Designing an antibody Fv against RecX

The starting design is an antibody Fv modelled against the regulatory protein RecX from Candidatus Amoebophilus. Every structure and binding outcome here is a prediction, with no measurement behind it.

Target: MRSSETYLIAKQKLSDYCSYQERSKAEVLSKLQTYKNLSPAEVEQIIQELIAENFLNEKRYIAAFVHGKFSIKKWGKLKIHHVLTSKHIASQLIQQALSEIPDEVYQQTIQDLIQKKLATLKTPINAAIQKKVVNYLLQKGYEYELIRENLQAILQQEKL

Starting design: VH: EVQLQESGPGLAKPSQTLSLTCSVTGSSITKGFWNWIRKFPGNKLEYMGYIRSGGYTYYNPSLKSQISITRDTSKNHYYLQLNSVTTEDTATYYCARRDDVQPNFQVWGTGTTVTVSS VL: DIVLTQSPASLPVSLGQRATISCRASKSLNVSIFTLLHWYQQKPGQPPKPLIYLAKYLDSGVPARFSGSGSGTDFTLNIHPVEEEDAATYYCQHSLTSLKTFGGGTKLEIK

Numbering is sequential along each chain, and residues without a heavy-chain or light-chain label are the target's.

The Fv straddles two mostly helical patches. On one, heavy-chain CDR3 and light-chain CDR1 meet Lys77, Leu78, Lys79, His81 and His82. On the other, heavy-chain Arg98 and light-chain Lys100 form salt bridges with Glu145, while heavy-chain Arg52 pairs with Glu149. Each variant is built from and compared with the reference, the best design so far.

1. Heavy-chain Tyr56Ile and Val101Ala accompany light-chain Ser32Asp. The tyrosine grazes Glu149, the valine rests against His81, Gln95 and Leu98, and the serine hydrogen-bonds to Lys79 and Gln139. The prediction flags a possible affinity gain, and this variant becomes the reference. The isoleucine packs against Glu149, the alanine gives up most contact, and the aspartate forms a salt bridge with Lys79. That charge pairing plausibly helps, though no mutation is tested alone.

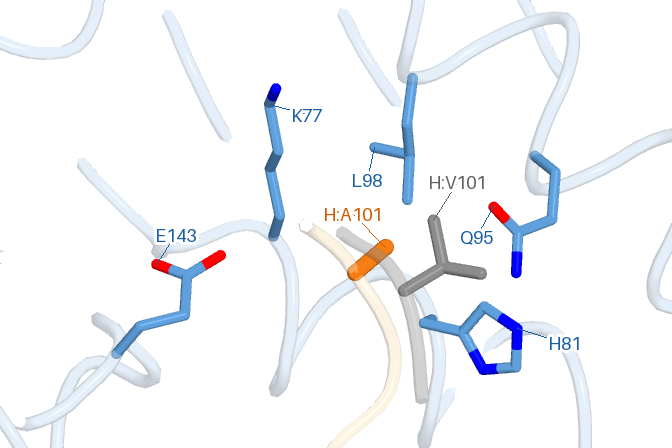
Heavy-chain Val101Ala, old side chain gray and new orange, with target Lys77, His81, Gln95 and Leu98 in blue. Each close-up shows one of several predicted models, with close polar atoms joined by dashes; the text follows the consensus of the predictions, so the two can differ.

2. Heavy-chain Asp100Tyr replaces a salt-bridge partner of Lys77, and light-chain Thr97Met changes a residue lying against Tyr144. The computed comparison comes out equivalent, so the reference stays. The new tyrosine reaches Leu146, while the methionine only skims the target. Hydrophobic packing may offset the lost contacts.

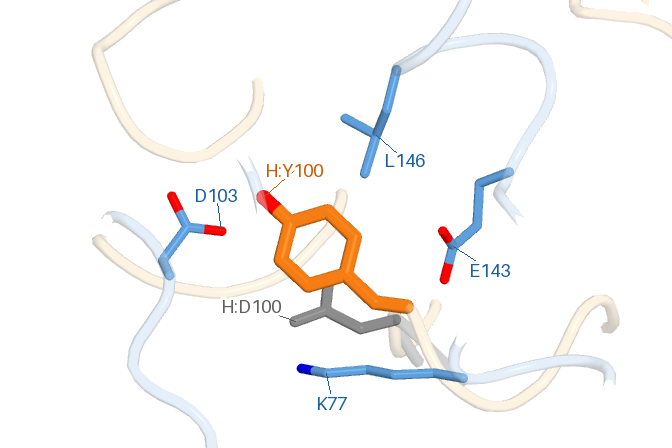
Heavy-chain Asp100Tyr with target Lys77, Asp103, Glu143 and Leu146.

3. Heavy-chain Asp99Thr joins light-chain Tyr57His and Ser98Asp. The old aspartate touches Gln95, the tyrosine His82 and Thr85, and the serine Tyr144. Against the target, this variant is predicted to outperform the reference, and replaces it. The threonine hydrogen-bonds to Gln95, the histidine does so to His82, and the new aspartate forms a salt bridge with Arg148. Together they probably match these polar surfaces better.

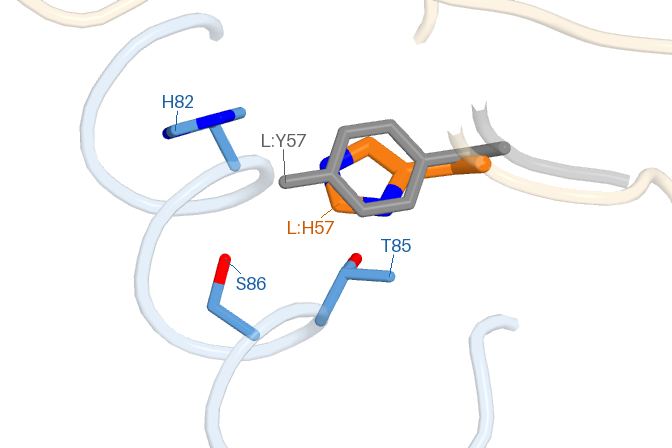
Light-chain Tyr57His with target His82, Thr85 and Ser86.

4. Heavy-chain Tyr50Trp and Tyr58Leu come with light-chain Leu96Val. Heavy-chain Tyr50 contacts Glu145 and hydrogen-bonds to Glu149, while the other two brush Arg148 and Tyr144, respectively. In the model, this form performs far worse than the reference and is dropped. No reliable pose emerges. The bulky tryptophan may crowd the target helix, but there are no contacts to confirm it.

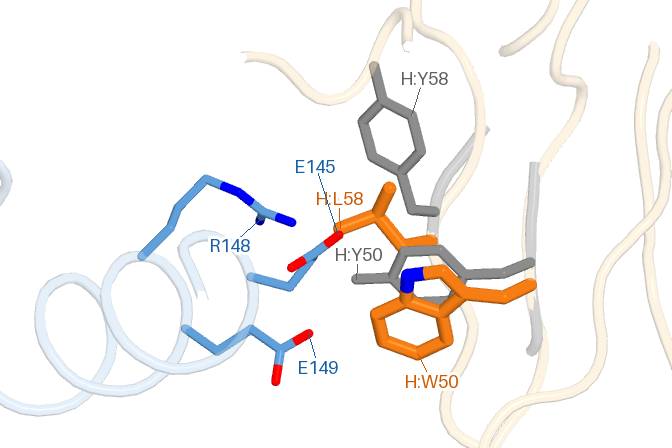
Heavy-chain Tyr50Trp and Tyr58Leu, laid onto the reference pose, with target Glu145, Arg148 and Glu149.

5. Heavy-chain Arg52His alters a residue that lies on Leu146 and pairs with Glu149, and light-chain Tyr53Leu replaces a framework residue hydrogen-bonded to Thr85. Evaluated computationally, the pair hurts binding and is discarded. The histidine offers Glu149 only a hydrogen bond, and the leucine scarcely reaches His81. Neighbouring hydrogen bonds to His81 and His82 also vanish, so weaker polar contact at either patch could be responsible.

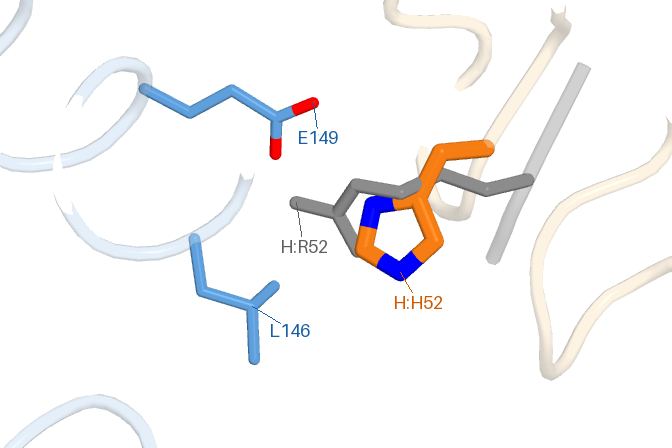
Heavy-chain Arg52His with target Leu146 and Glu149.

6. Heavy-chain Thr99Ser accompanies light-chain Phe34Asp and Tyr53Ser. The threonine and tyrosine hydrogen-bond to Gln95 and Thr85, respectively, and the phenylalanine nestles among Leu78, Lys79, His82 and Gly141. The prediction flags a possible large affinity loss, so the reference stands. The variant cannot be placed with confidence. Burying a carboxylate where an aromatic ring sat is usually costly and may contribute here.

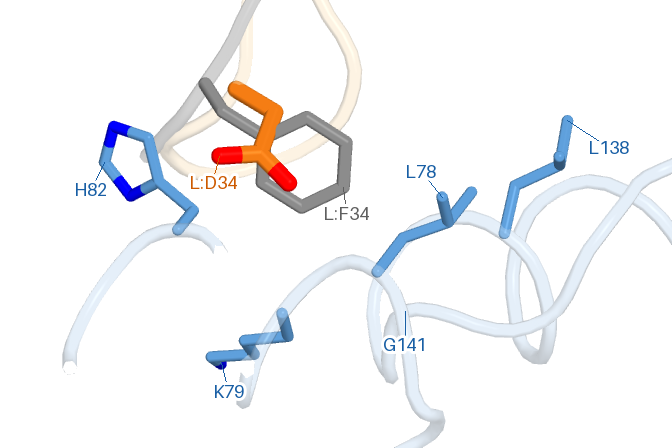
Light-chain Phe34Asp, laid onto the reference pose, with target Leu78, Lys79, His82 and Gly141.

7. Heavy-chain Gln102Tyr and Pro103Ile change neighbours in CDR3. The glutamine touches His81 and hydrogen-bonds to Ser91 and Gln95, and the proline rests on Leu78. The computed result is far worse than the reference, and neither mutation is kept. Both new residues retain those partners, although a backbone hydrogen bond to His81 and light-chain Thr97's packing against Tyr144 disappear. The contacts hardly explain so large a drop; the loop may need proline's rigidity.

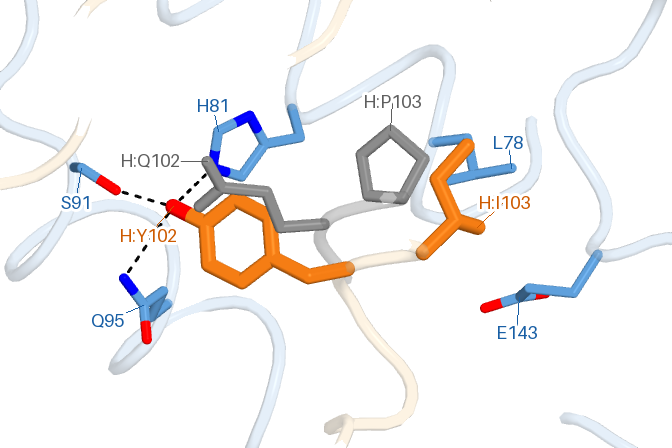
Heavy-chain Gln102Tyr and Pro103Ile with target Leu78, His81, Ser91 and Gln95.

8. Heavy-chain Asp100Tyr and Ala101Arg join light-chain Ile33Leu. The aspartate pairs with Lys77, the alanine touches Leu98 and bonds to His81 through its backbone, and the isoleucine lies against Lys79 and His82. This variant is predicted to perform far worse than the reference and is set aside. Its pose is uncertain. Since the tyrosine is tolerated in variant 2, suspicion falls on the long, charged arginine or the leucine's altered branching.

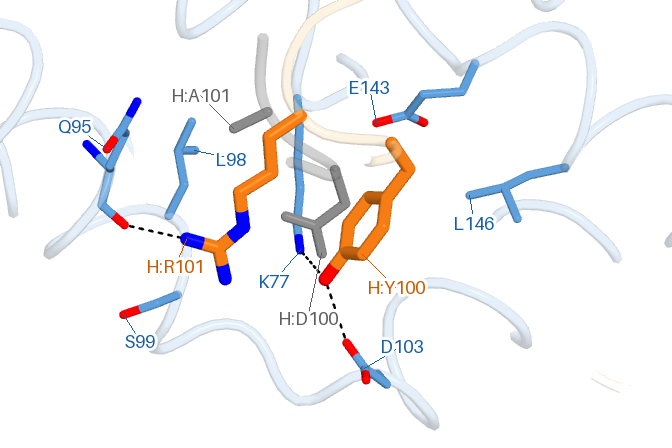
Heavy-chain Ala101Arg and Asp100Tyr with target Lys77, Gln95, Leu98 and Leu146.

9. Heavy-chain Gln102His replaces the glutamine contacting His81, Ser91 and Gln95, and light-chain Val31Ala shortens a residue packed against Leu138 and Gln139. In the model, this form performs better and becomes the reference. The histidine packs against His81 and Gln95 without the glutamine's hydrogen bonds, and the alanine makes little contact. Heavy-chain Asp100 and Ala101 gain packing with Glu143 and Gln95, respectively, while some with Leu146 and Leu98 is lost. CDR3 may sit better, but the contacts give no clear reason.

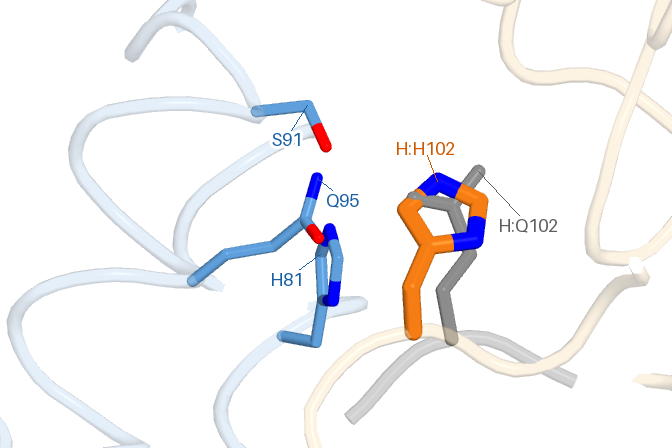
Heavy-chain Gln102His with target His81, Ser91 and Gln95.

10. Heavy-chain Gly54Arg and Asp100Thr come with light-chain Lys100Leu. The glycine has no consistent partner, the aspartate pairs with Lys77, and the lysine with Glu145. These mutations neither help nor hurt predicted binding, and the reference stays. The arginine finds no partner, the threonine hydrogen-bonds to Lys77, and the leucine grazes Glu145. Both salt bridges seem dispensable, perhaps because those target residues keep polar partners.

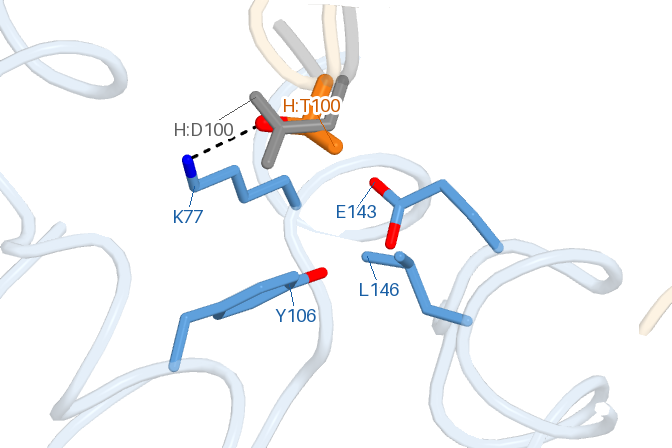
Heavy-chain Asp100Thr with target Lys77, Tyr106, Glu143 and Leu146.

11. Heavy-chain His102Gln and light-chain His57Tyr restore starting residues. The first histidine packs against His81 and Gln95, and the second touches Thr85 and hydrogen-bonds to His82. The prediction flags a possible large affinity loss, so both histidines remain. The glutamine recovers its hydrogen bonds, but the tyrosine packs without bonding to His82, and light-chain Tyr53 loses a hydrogen bond to His81. At least one histidine appears to matter, perhaps because a compact polar ring suits this helix.

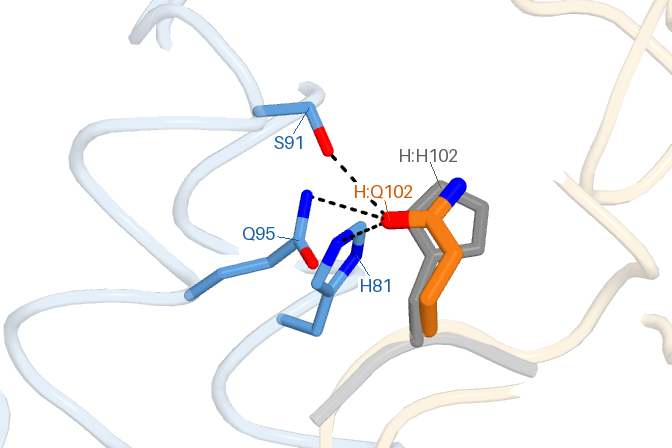
Heavy-chain His102Gln with target His81, Ser91 and Gln95.

12. Light-chain Leu54Phe, Leu96Val and Asp98Gln come together. The first leucine touches His82, the second brushes Leu138 and Tyr144, and the aspartate pairs with Arg148 while lying near like-charged Glu145. The computed comparison comes out worse, leaving the reference unchanged. The phenylalanine adds contact with Leu78, which heavy-chain Pro103 loses, and the valine stays peripheral. The glutamine touches Tyr144 and Glu145 but misses Arg148. That loss, or competition for Leu78, may explain the decline.

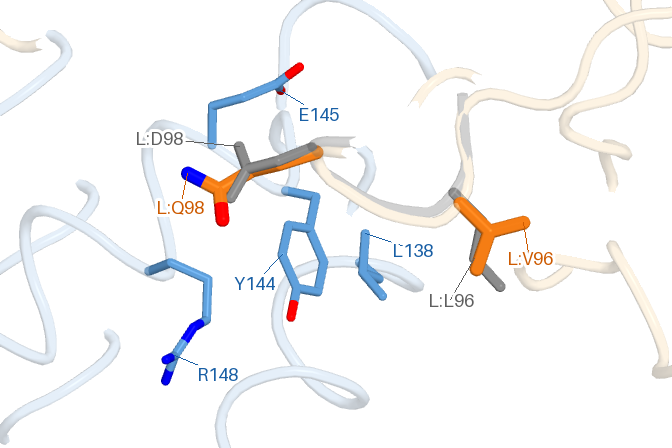
Light-chain Asp98Gln and Leu96Val with target Leu138, Tyr144, Glu145 and Arg148.

13. Heavy-chain Phe33Tyr accompanies light-chain Ile33Leu and Tyr53Leu. The phenylalanine lies on Glu145, the isoleucine contacts Lys79 and His82, and the tyrosine hydrogen-bonds to His81 and Thr85. This variant is predicted to perform far worse than the reference and is rejected. It yields no dependable pose to interpret. Each light-chain mutation also appears in an earlier losing variant, suggesting sensitivity around His81 and His82, though neither is isolated.

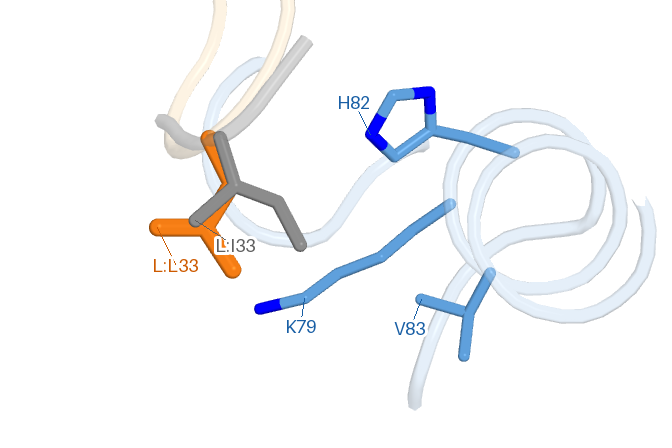
Light-chain Ile33Leu with target Lys79, His82 and Val83.

14. Light-chain Tyr53Asn, Thr97Ser and Asp98Phe replace the tyrosine bonded to His81 and Thr85, the threonine on Tyr144, and the aspartate paired with Arg148. In the model, this form performs on a par with the reference, which is retained. The asparagine still hydrogen-bonds to His81, the serine still touches Tyr144, and the phenylalanine covers Tyr144, Glu145 and Arg148. Aromatic packing may substitute for the salt bridge.

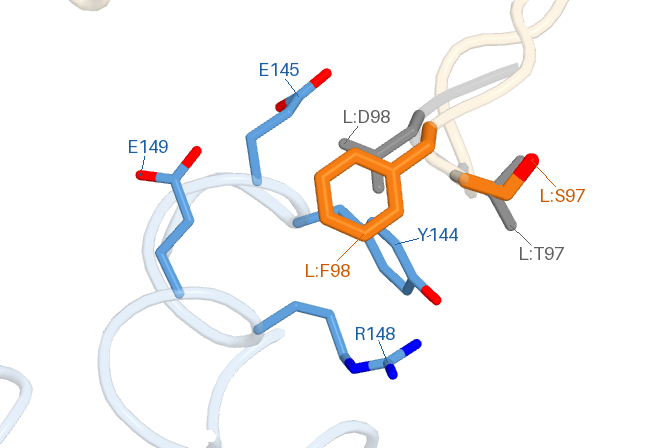
Light-chain Asp98Phe and Thr97Ser with target Tyr144, Glu145 and Arg148.

15. Heavy-chain Tyr50Phe and light-chain Asp98Tyr change residues that hold Arg148 by a hydrogen bond and a salt bridge, respectively. Evaluated computationally, they neither help nor hurt binding and are not adopted. The phenylalanine stays against Glu145, and the new tyrosine spreads over Tyr144, Glu145 and Arg148. Packing and relief of repulsion from Glu145 plausibly balance the lost polar contacts.

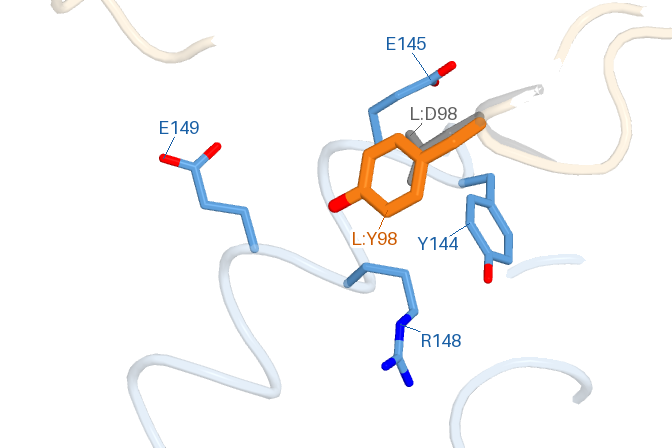
Light-chain Asp98Tyr with target Tyr144, Glu145, Arg148 and Glu149.

16. Heavy-chain Asp100Lys and Pro103Tyr replace the aspartate against Lys77 and Glu143 and the proline on Leu78. The prediction flags a possible large affinity loss, and the reference holds. No trustworthy pose results. Repulsion between the new lysine and Lys77 is a plausible cause, as is the loss of proline, shared with variant 7.

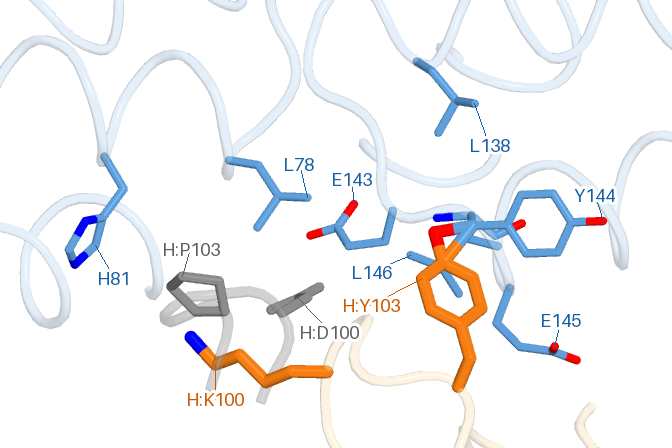
Heavy-chain Asp100Lys and Pro103Tyr with target Leu78, His81, Glu143 and Leu146.

17. Heavy-chain Arg98Lys and Asp100Asn alter the salt-bridge partners of Glu145 and Lys77. The computed result is equivalent to the reference, which stays. The lysine makes no lasting contact, while the asparagine hydrogen-bonds to Lys77 and keeps the aspartate's packing. That bond, with light-chain Lys100 still serving Glu145, may suffice.

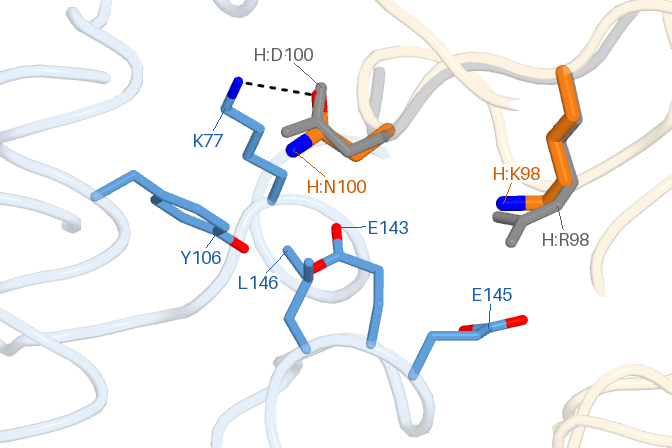
Heavy-chain Asp100Asn and Arg98Lys with target Lys77, Glu143 and Glu145.

The best design overall is variant 9, predicted to bind far better than the start, with a confidently modelled interface. It carries heavy-chain Tyr56Ile, Asp99Thr, Val101Ala and Gln102His, and light-chain Val31Ala, Ser32Asp, Tyr57His and Ser98Asp.

Final design: VH: EVQLQESGPGLAKPSQTLSLTCSVTGSSITKGFWNWIRKFPGNKLEYMGYIRSGGITYYNPSLKSQISITRDTSKNHYYLQLNSVTTEDTATYYCARRTDAHPNFQVWGTGTTVTVSS VL: DIVLTQSPASLPVSLGQRATISCRASKSLNADIFTLLHWYQQKPGQPPKPLIYLAKHLDSGVPARFSGSGSGTDFTLNIHPVEEEDAATYYCQHSLTDLKTFGGGTKLEIK

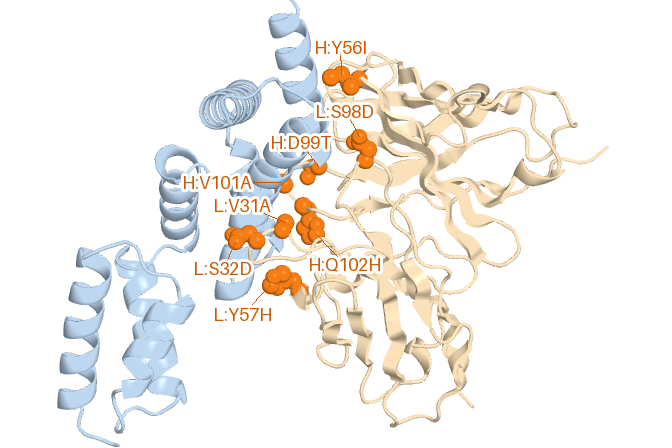
The final complex, target pale blue and binder pale orange, with side chains that differ from the start as orange spheres.

Because every variant combines mutations, this target's preferences are inferences. Around the helix bearing His81 and His82, the predictions favor histidines at heavy-chain 102 and light-chain 57, a small residue at heavy-chain 101, and proline at heavy-chain 103. They also favor light-chain Asp32 opposite Lys79, hydrophobic packing from light-chain Ile33 and Phe34, and a side chain at light-chain 53 that can hydrogen-bond to His81.

Along the helix from Tyr144 to Glu149, they favor tyrosine or phenylalanine at heavy-chain 50, heavy-chain Arg52 and Ile56 against Glu149, and an acidic or aromatic residue at light-chain 98 that reaches Arg148. The salt bridges from heavy-chain 98, heavy-chain 100 and light-chain 100 appear replaceable.

The predictions disfavor combinations that put positive charge at heavy-chain 100 or 101, tryptophan at heavy-chain 50, aspartate at light-chain 34 or leucine at light-chain 33 or 53, and those that remove heavy-chain Pro103.